Fitting a nanobody to the strand edge of a DUF2188 protein

An exposed beta strand poses two chemical problems for a binder. Its backbone offers hydrogen bonds only to a chain lying in the right register, and its side chains, here a mix of charged and greasy ones, each need a compatible neighbour. The target is a DUF2188 domain-containing protein from an unclassified Devosia, possibly just one domain of it, and the binder is a nanobody. Nothing here is measured in a lab: both the structures and the effects of mutations are computed predictions.

The target sequence: MTIYRLIPSAPPEDAGWQLALNHGEVVVRAHSTGEARAVAALEEASIRAHGVPPTTTQVVASAFRNEKLYTVKQDDSGAFDDAGPVRVLRGEFLFPVGYEGLKID

The starting nanobody: QVQLVESGGGLVQAGGSLRLSCAASGSVSSFYTMGWYRQAPGKERELVAAITSSGSTNYADSVKGRFTISRDNAKNTVYLQMNSLKPEDTAVYYCNFRSGEPIGYKVRIEDYWGKGTPVTVSS

Computed backbone of the complex, before any changes:
């Protein structure tokens, strides 16, 4: 397993940010950069489903899957254990107002 | 910073029982999930059991009916009662705690692991 850091890399004015959320930096344990993007996007979707089911989920695409918006780099800091399941290890995710609890399995 | 300390591992004969414990220390968050993973030599770390803050449980198929997970929220401690142990249960057992703290319109996710406690089941 490798530790990846997903970093928002497009300028704040990039048109891509009109249709995708900027969650800041996220740390993921995964087998590849592609898997890291997918896992972050799944975590994003899980968090959004807790508040109100998205009525137009097809309109709000994940920035994590967009290489113009997010860059993926290997994290060599040693701060995260590379042993364990494929998973988001750290991040601050935007979610709908009124959320009372987080279900993460 | 949160540290997790496992205890209760060791050597046991097949058919025997062990009870693992894991407690969080340091600056302590509310934990929505506590759980146990295991890793045998040459294998990937796999889920054994998880328990949510509401008490909902999830078990690997290989341990259903033999292992029981429980938690004590006041002590930030998770337990794994392992009964009818088999040689295939031999592994290093790791506890995992996850916190998700709501901060306004964000959720901050942190993931904590213990250092592991070895369990050996002899035939």
């Amino acid at each position: 397993m490798t530790i990846y850091r997903l970093i928002p890399s497009a300028p704040p004015e990039d048109a891509g940010w009109q249709l995708a959320l900027n969650h800041g930096e996220v740390v993921v344990r995964a087998h590849s950069t592609g898997e890291a993007r997918a896992v972050a996007a799944l975590e994003e979707a899980s968090i959004r489903a807790h508040g109100v089911p998205p009525t137009t989920t097809q309109v709000v695409a994940s920035a994590f899957r967009n290489e113009k918006l997010y860059t993926v780099k290997q994290d060599d800091s040693g701060a995260f254990d590379d042993a364990g399941p494929v998973r988001v290890l750290r991040g601050e995710f935007l979610f709908p107002v009124g959320y009372e609890g987080l279900k993460i399995d | 910073q949160v540290q997790l300390v496992e205890s209760g591992g060791g050597l046991v004969q097949a058919g025997g029982s062990l009870r693992l414990s894991c407690a969080a220390s340091g600056s302590v968050s509310s934990f929505y999930t506590m759980g146990w993973y295991r890793q045998a030599p040459g294998k990937e770390r796999e889920l054994v059991a998880a328990i949510t803050s509401s008490g909902s449980t999830n078990y690997a198929d290989s341990v259903k009916g033999r292992f029981t997970i429980s938690r004590d929220n006041a002590k930030n401690t998770v337990y794994l009662q392992m009964n009818s142990l088999k040689p295939e249960d031999t592994a290093v057992y790791y506890c995992n705690f996850r916190s998700g703290e709501p901060i306004g319109y964000k959720v901050r996710i942190e993931d904590y692991w213990g250092k592991g406690t070895p369990v050996t089941v002899s035939s």

Numbering runs sequentially along each chain and follows no antibody scheme. In the starting model, the nanobody's CDR3 loop lies along the target strand, with its Tyr105, Val107, Ile109 and Asp111 making backbone hydrogen bonds to the target's Phe95, Phe93, Gly91 and Leu89, respectively. The nanobody's framework residues Tyr37, Arg45 and Trp113 meet the target loop running from Asp81 to Pro85. Each step mutates the best design so far, the current lead, and is judged against it.

The first step changes valine 107 to methionine and isoleucine 109 to alanine, both in CDR3, and is expected to reduce affinity. Val107 normally rests on the target's Ile47, Phe95, Tyr99 and Leu102, and Ile109 on its Glu43, Phe93 and Ile104. The variant cannot be placed reliably. Lengthening one hydrophobic side chain while shortening the other may spoil the fit, though their effects cannot be separated.

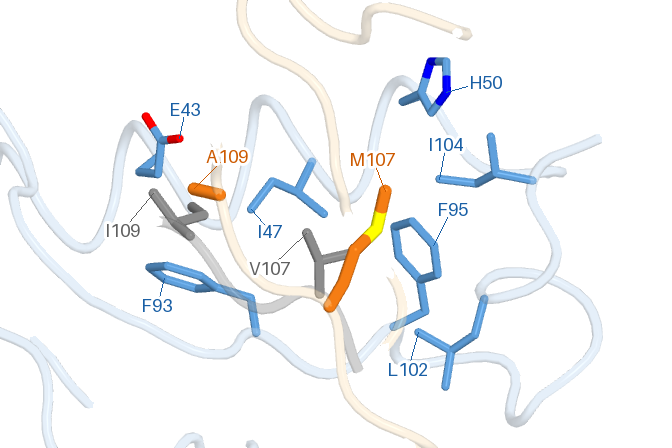
Valine 107 to methionine and isoleucine 109 to alanine near the target's Ile47, Phe93 and Phe95, with old side chains gray, new ones orange and target residues blue. In every panel, a dashed line is a polar contact in that particular model; the discussion ignores those that don't recur across predictions.

Mutating glycine 104 to leucine in CDR3 leaves computed binding about the same. Either residue only grazes the target's Phe95, so the added bulk finds nothing to fill. The nanobody's Tyr32 and Val107 each lose a contact, at no apparent cost, and the starting design remains the current lead.

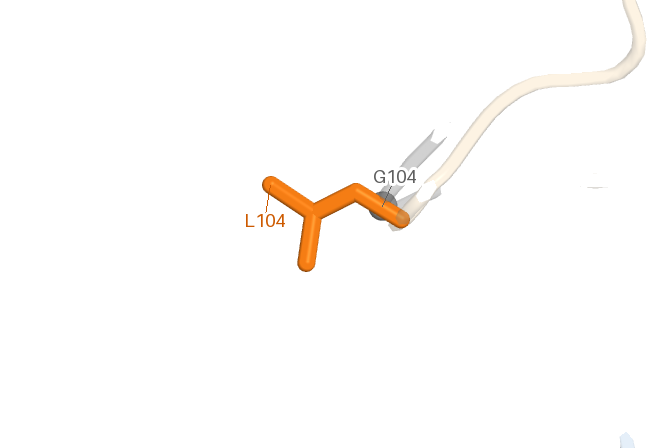
Glycine 104 to leucine, with no target residue near enough to be drawn.

With aspartate 111 changed to glutamate, the design scores far above the current lead and replaces it. Asp111 forms a salt bridge with the target's Arg87 and both packs against and hydrogen-bonds to its Leu89. Glu111 keeps all of this and adds a salt bridge to the target's Arg29. One extra methylene apparently lets the same charge serve two arginines. The nanobody's Trp113 also gains contact with the target's Gly84.

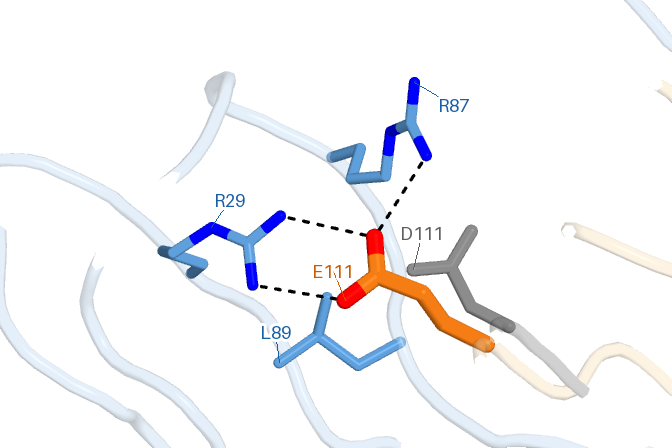
Aspartate 111 to glutamate beside the target's Arg29, Arg87 and Leu89.

The next step pairs arginine 98 to isoleucine with isoleucine 109 to phenylalanine, and computed binding goes down sharply. In the current lead, Arg98 of CDR3 bridges to the target's Glu43, lies against its Arg87 and hydrogen-bonds to its Val88 backbone, while Ile109 touches Glu43, Val88 and Phe93. No dependable structure emerges. Isoleucine cannot make the polar contacts of Arg98, which is one possible cause, but this step cannot assign the blame.

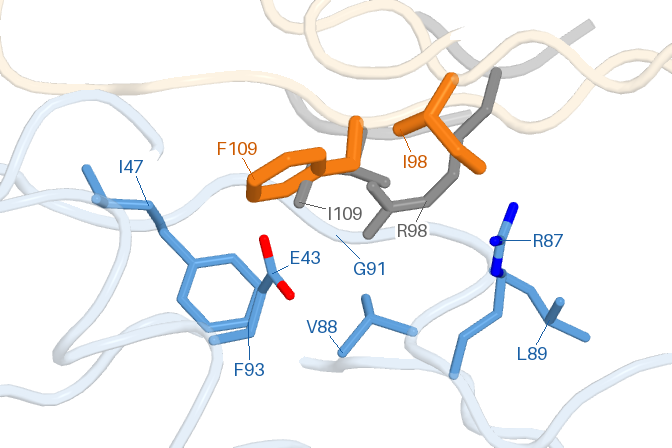
Arginine 98 to isoleucine and isoleucine 109 to phenylalanine among the target's Glu43, Arg87, Val88 and Phe93.

In CDR1, phenylalanine 31 to tyrosine is predicted to strengthen binding, and the mutation joins the current lead. Phe31 leans on the target's Ile104, whereas Tyr31, with its added hydroxyl, has no lasting contact with the target. The contacts do not explain this gain.

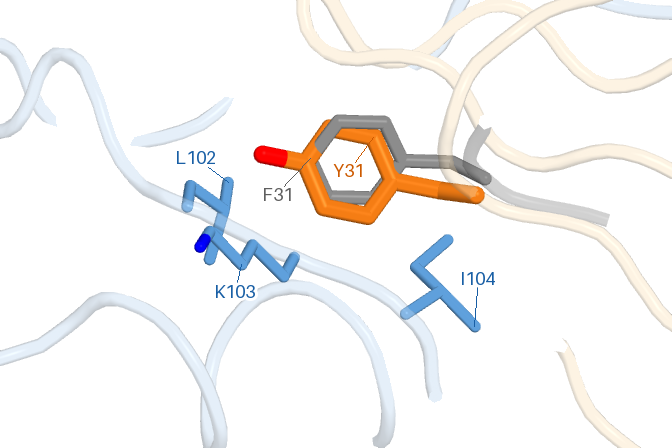
Phenylalanine 31 to tyrosine near the target's Leu102, Lys103 and Ile104.

Changing valine 107 to serine is expected to reduce affinity greatly. The valine sits against the target's Ile47 and Phe95 while its backbone pairs with Phe93. With serine, the binding position becomes uncertain. A small polar side chain is probably a poor replacement on this oily patch.

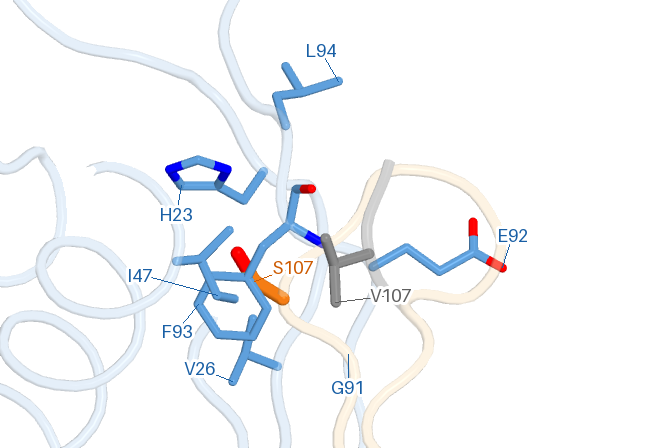
Valine 107 to serine, overlaid on the earlier design's pose, with the target's Ile47, Phe93 and Leu94.

Serine 53 to tyrosine in CDR2, together with glutamate 110 to tyrosine in CDR3, scores far below the current lead. Position 53 makes no stable contact before or after. Glu110, however, has a salt bridge with the target's Arg90, and Tyr110 merely brushes Arg90 and Leu89. The lost charge pair is the likelier cause, although neither mutation is tested alone.

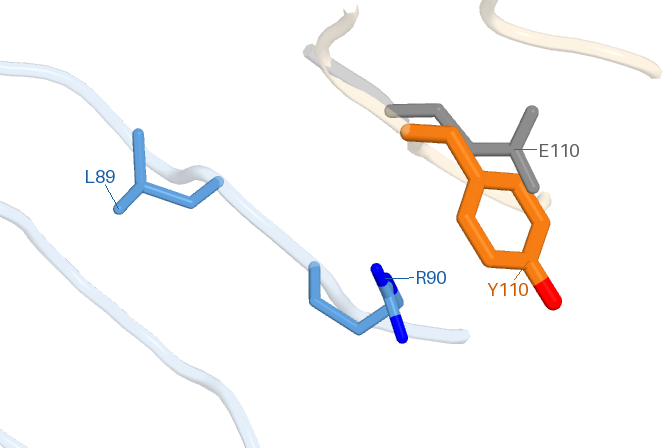
Glutamate 110 to tyrosine next to the target's Leu89 and Arg90.

Combining arginine 108 to leucine with glutamate 111 to aspartate is predicted to weaken binding. Leu108 gives up the arginine's salt bridge to the target's Glu92 and hardly reaches the surface. Asp111 holds the target's Arg87 but lets go of Arg29, and the nanobody's Trp113 loses two loop contacts. Since this reverses the earlier gain at 111, the shorter acid may well account for the drop.

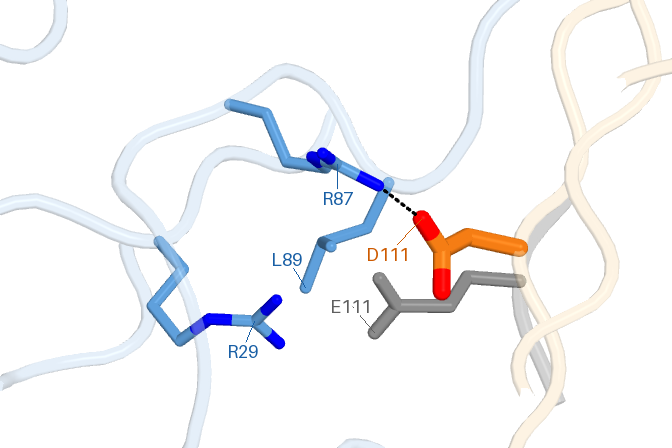
Glutamate 111 to aspartate with the target's Arg29, Arg87 and Leu89.

For glutamate 111 to methionine, computed binding falls steeply, and the complex can no longer be modelled with confidence. Methionine has comparable reach and could in principle still pack on the target's Leu89, but it offers no charge to Arg29 or Arg87. Length without the carboxylate seems to be of little use.

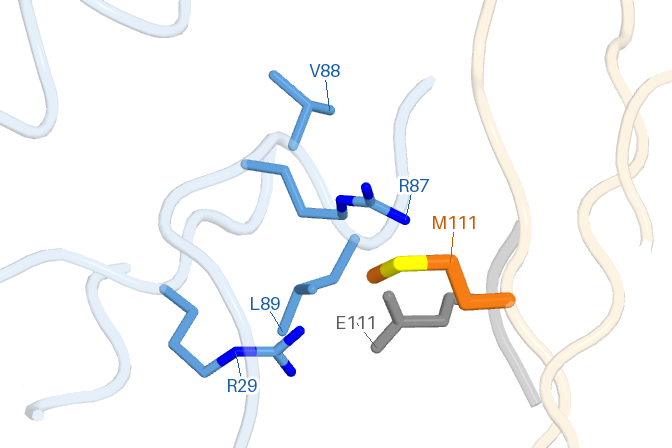
Glutamate 111 to methionine, overlaid on the earlier design's pose, near the target's Arg29, Arg87 and Leu89.

Arginine 98 to tyrosine is expected to enhance affinity and is carried forward. Arg98 has mixed surroundings, attracted to the target's Glu43 but close to the like charge of its Arg87. Tyr98 forfeits the salt bridge, keeps both the packing on Arg87 and the hydrogen bond to the Val88 backbone, and adds packing on the target's Val88 and Ile104. It plausibly helps by removing repulsion while retaining a hydrogen bond donor, which the isoleucine side chain tried earlier lacks.

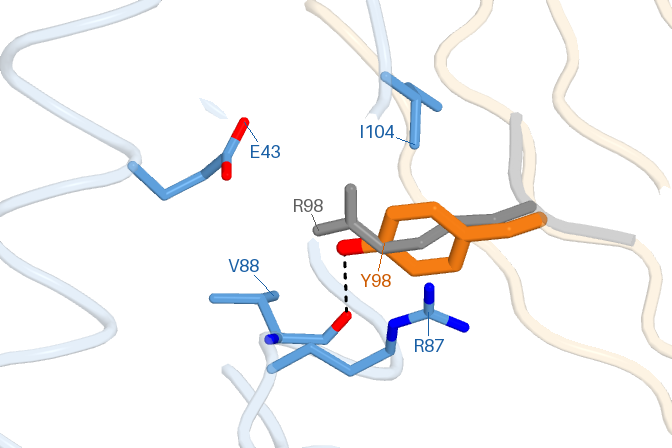
Arginine 98 to tyrosine among the target's Glu43, Arg87, Val88 and Ile104.

Trimming valine 107 to alanine is predicted to weaken binding substantially. Ala107 keeps the backbone bond to the target's Phe93 and still touches Ile47 and Phe95, exchanging a contact with Tyr99 for one with Leu102. So small a change in partners hardly explains the loss. Presumably a lone methyl fills the space less well, and valine's branching may also stabilize the strand shape.

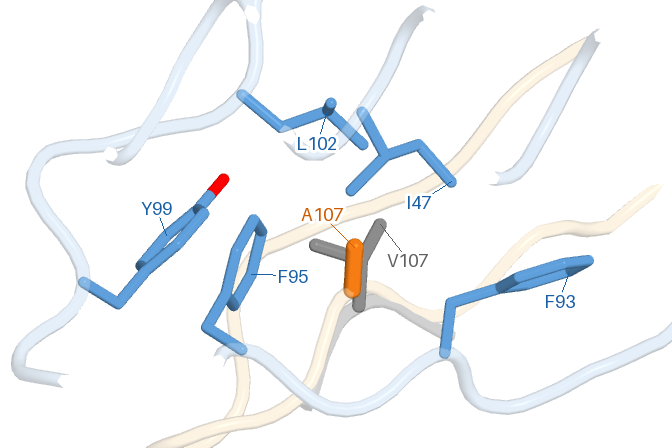
Valine 107 to alanine against the target's Ile47, Phe93, Phe95, Tyr99 and Leu102.

A variant with tyrosine 31 to phenylalanine and glutamate 111 to glycine scores well below the current lead, by a wide margin. Tyr31 by now touches the target's Gly101, and Glu111 holds its two arginine partners. The variant has no trustworthy placement. Glycine removes the charge and loosens the backbone, but undoing the favorable mutation at 31 may contribute too.

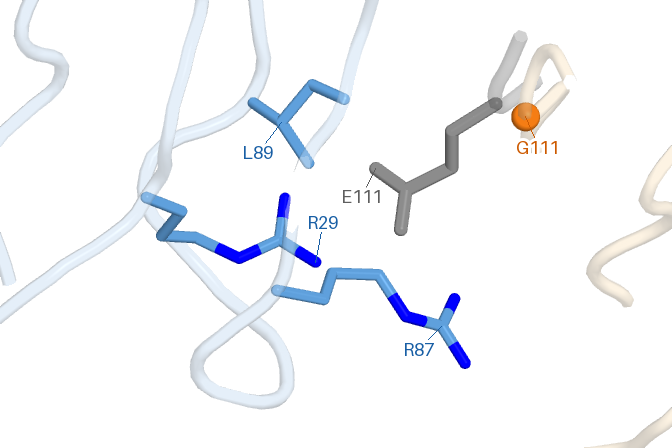
Glutamate 111 to glycine, overlaid on the earlier design's pose, with the target's Arg29, Arg87 and Leu89.

When isoleucine 109 goes to tyrosine and glutamate 111 to leucine, computed binding drops heavily. Ile109 packs on the target's Glu43, Val88 and Phe93, and Glu111 bridges Arg29 and Arg87, but the new contacts are too uncertain to read. Judging from methionine, an uncharged residue at 111 could be enough to do this, so little can be concluded about Tyr109.

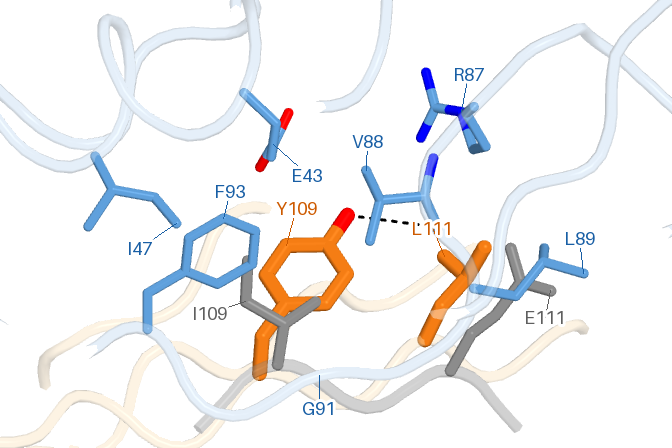
Isoleucine 109 to tyrosine and glutamate 111 to leucine near the target's Glu43, Arg87, Leu89 and Phe93.

Lysine 106 to leucine, in CDR3, is expected to reduce affinity severely. The lysine lies across the target's Glu92 and Leu94 and forms a salt bridge with Glu92. Leucine might suit Leu94, yet the model finds no convincing arrangement for it. The positive charge, on a long flexible chain, appears to matter here.

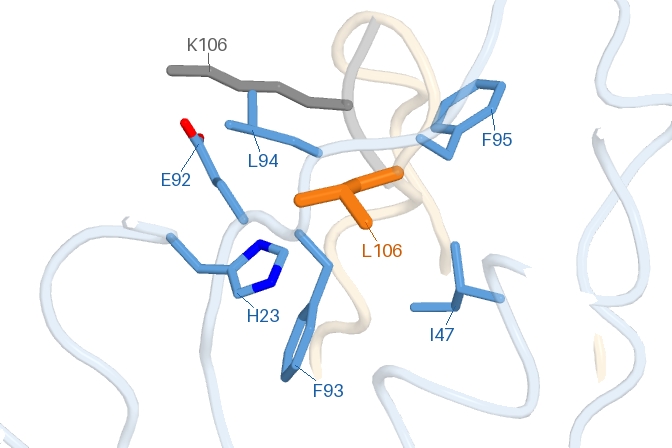
Lysine 106 to leucine, overlaid on the earlier design's pose, by the target's Glu92 and Leu94.

Two CDR3 mutations, asparagine 96 to aspartate and glycine 100 to lysine, together raise computed binding and give a new current lead. Asp96 turns a hydrogen bond with the target's Arg87 into a salt bridge. Gly100 only skims the target's Leu102 and Ile104, while Lys100 packs against and bridges to its Glu43, which lost a positive partner when Arg98 was replaced. Both pairings make chemical sense, and neither can be credited alone.

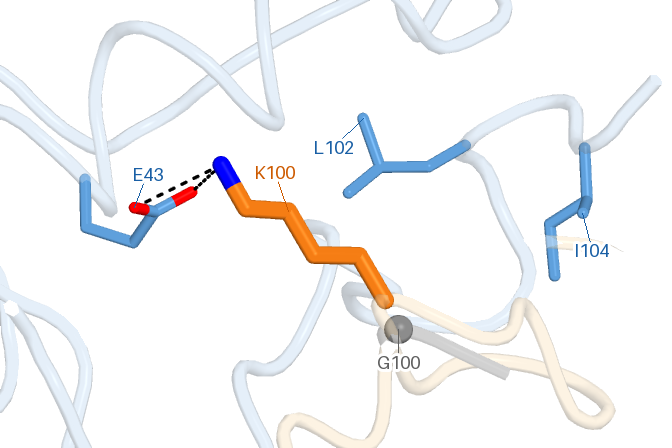
Glycine 100 to lysine with the target's Glu43, Leu102 and Ile104.

Arginine 108 to leucine, this time alone, scores about level with the current lead and is not kept. The salt bridge to the target's Glu92 disappears, leaving only a light touch on Gly91 and Glu92. That bridge looks dispensable, perhaps because the nanobody's Lys106 also serves Glu92. This supports the idea that Asp111 caused the earlier paired loss.

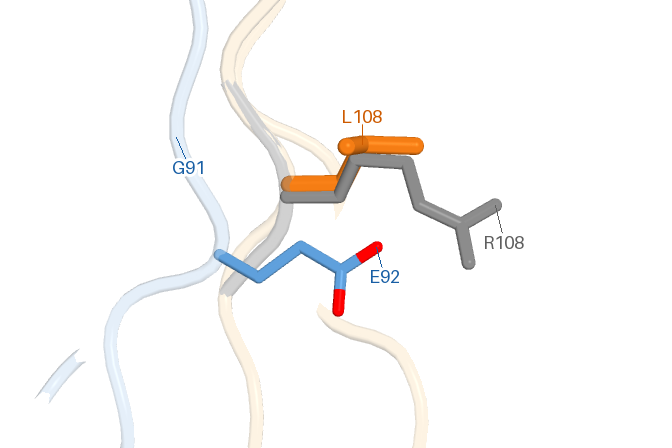
Arginine 108 to leucine beside the target's Gly91 and Glu92.

Isoleucine 109 to phenylalanine makes no real difference to predicted affinity, so isoleucine stays. The ring preserves the contacts with the target's Glu43, Val88 and Phe93 and the backbone bond to Gly91, and also reaches Ile47 and Arg90, while the nanobody's Glu111 loses some packing on Arg87. There is evidently room here, but filling it brings no net benefit. That casts suspicion on Ile98 in the earlier pair, although the surrounding sequence has since changed.

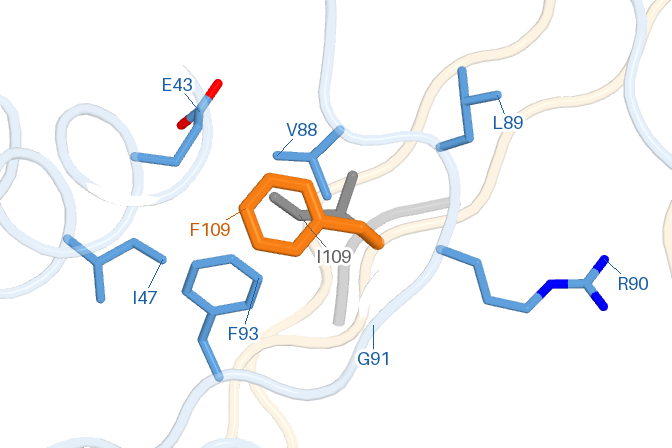
Isoleucine 109 to phenylalanine among the target's Glu43, Ile47, Val88, Arg90 and Phe93.

The best design overall carries Tyr31, Asp96, Tyr98, Lys100 and Glu111. It scores far above the starting nanobody, and its interface is modelled with confidence.

Its sequence: QVQLVESGGGLVQAGGSLRLSCAASGSVSSYYTMGWYRQAPGKERELVAAITSSGSTNYADSVKGRFTISRDNAKNTVYLQMNSLKPEDTAVYYCDFYSKEPIGYKVRIEEYWGKGTPVTVSS

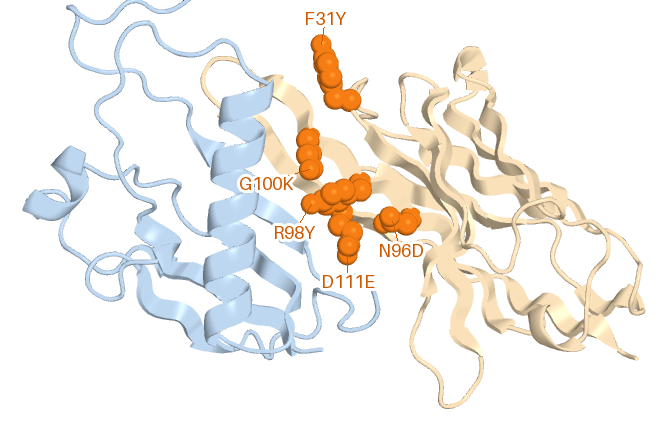
The whole final complex, with the target pale blue, the nanobody pale orange and the side chains that differ from the start as orange spheres.

For this target, the predictions favor a CDR3 that pairs with the strand through the backbones of positions 105, 107, 109 and 111, while the framework rests on the neighbouring loop. Position 111 does best with glutamate, long enough to engage the target's Arg29 and Arg87. Position 107 prefers valine against the target's Ile47 and Phe95, and position 106 a lysine facing its Glu92. Position 109 accepts isoleucine or phenylalanine, and 108 can do without its charge.

The predictions also favor tyrosine at 98 beside the target's Arg87, and the combination of Asp96 and Lys100 opposite its Arg87 and Glu43. Tyrosine is preferred at 31 for reasons that remain unclear, and Glu110 is probably worth keeping for the target's Arg90. They argue against a shorter or uncharged residue at 111, a small or polar one at 107, and trading the charge at 106 for a greasy side chain.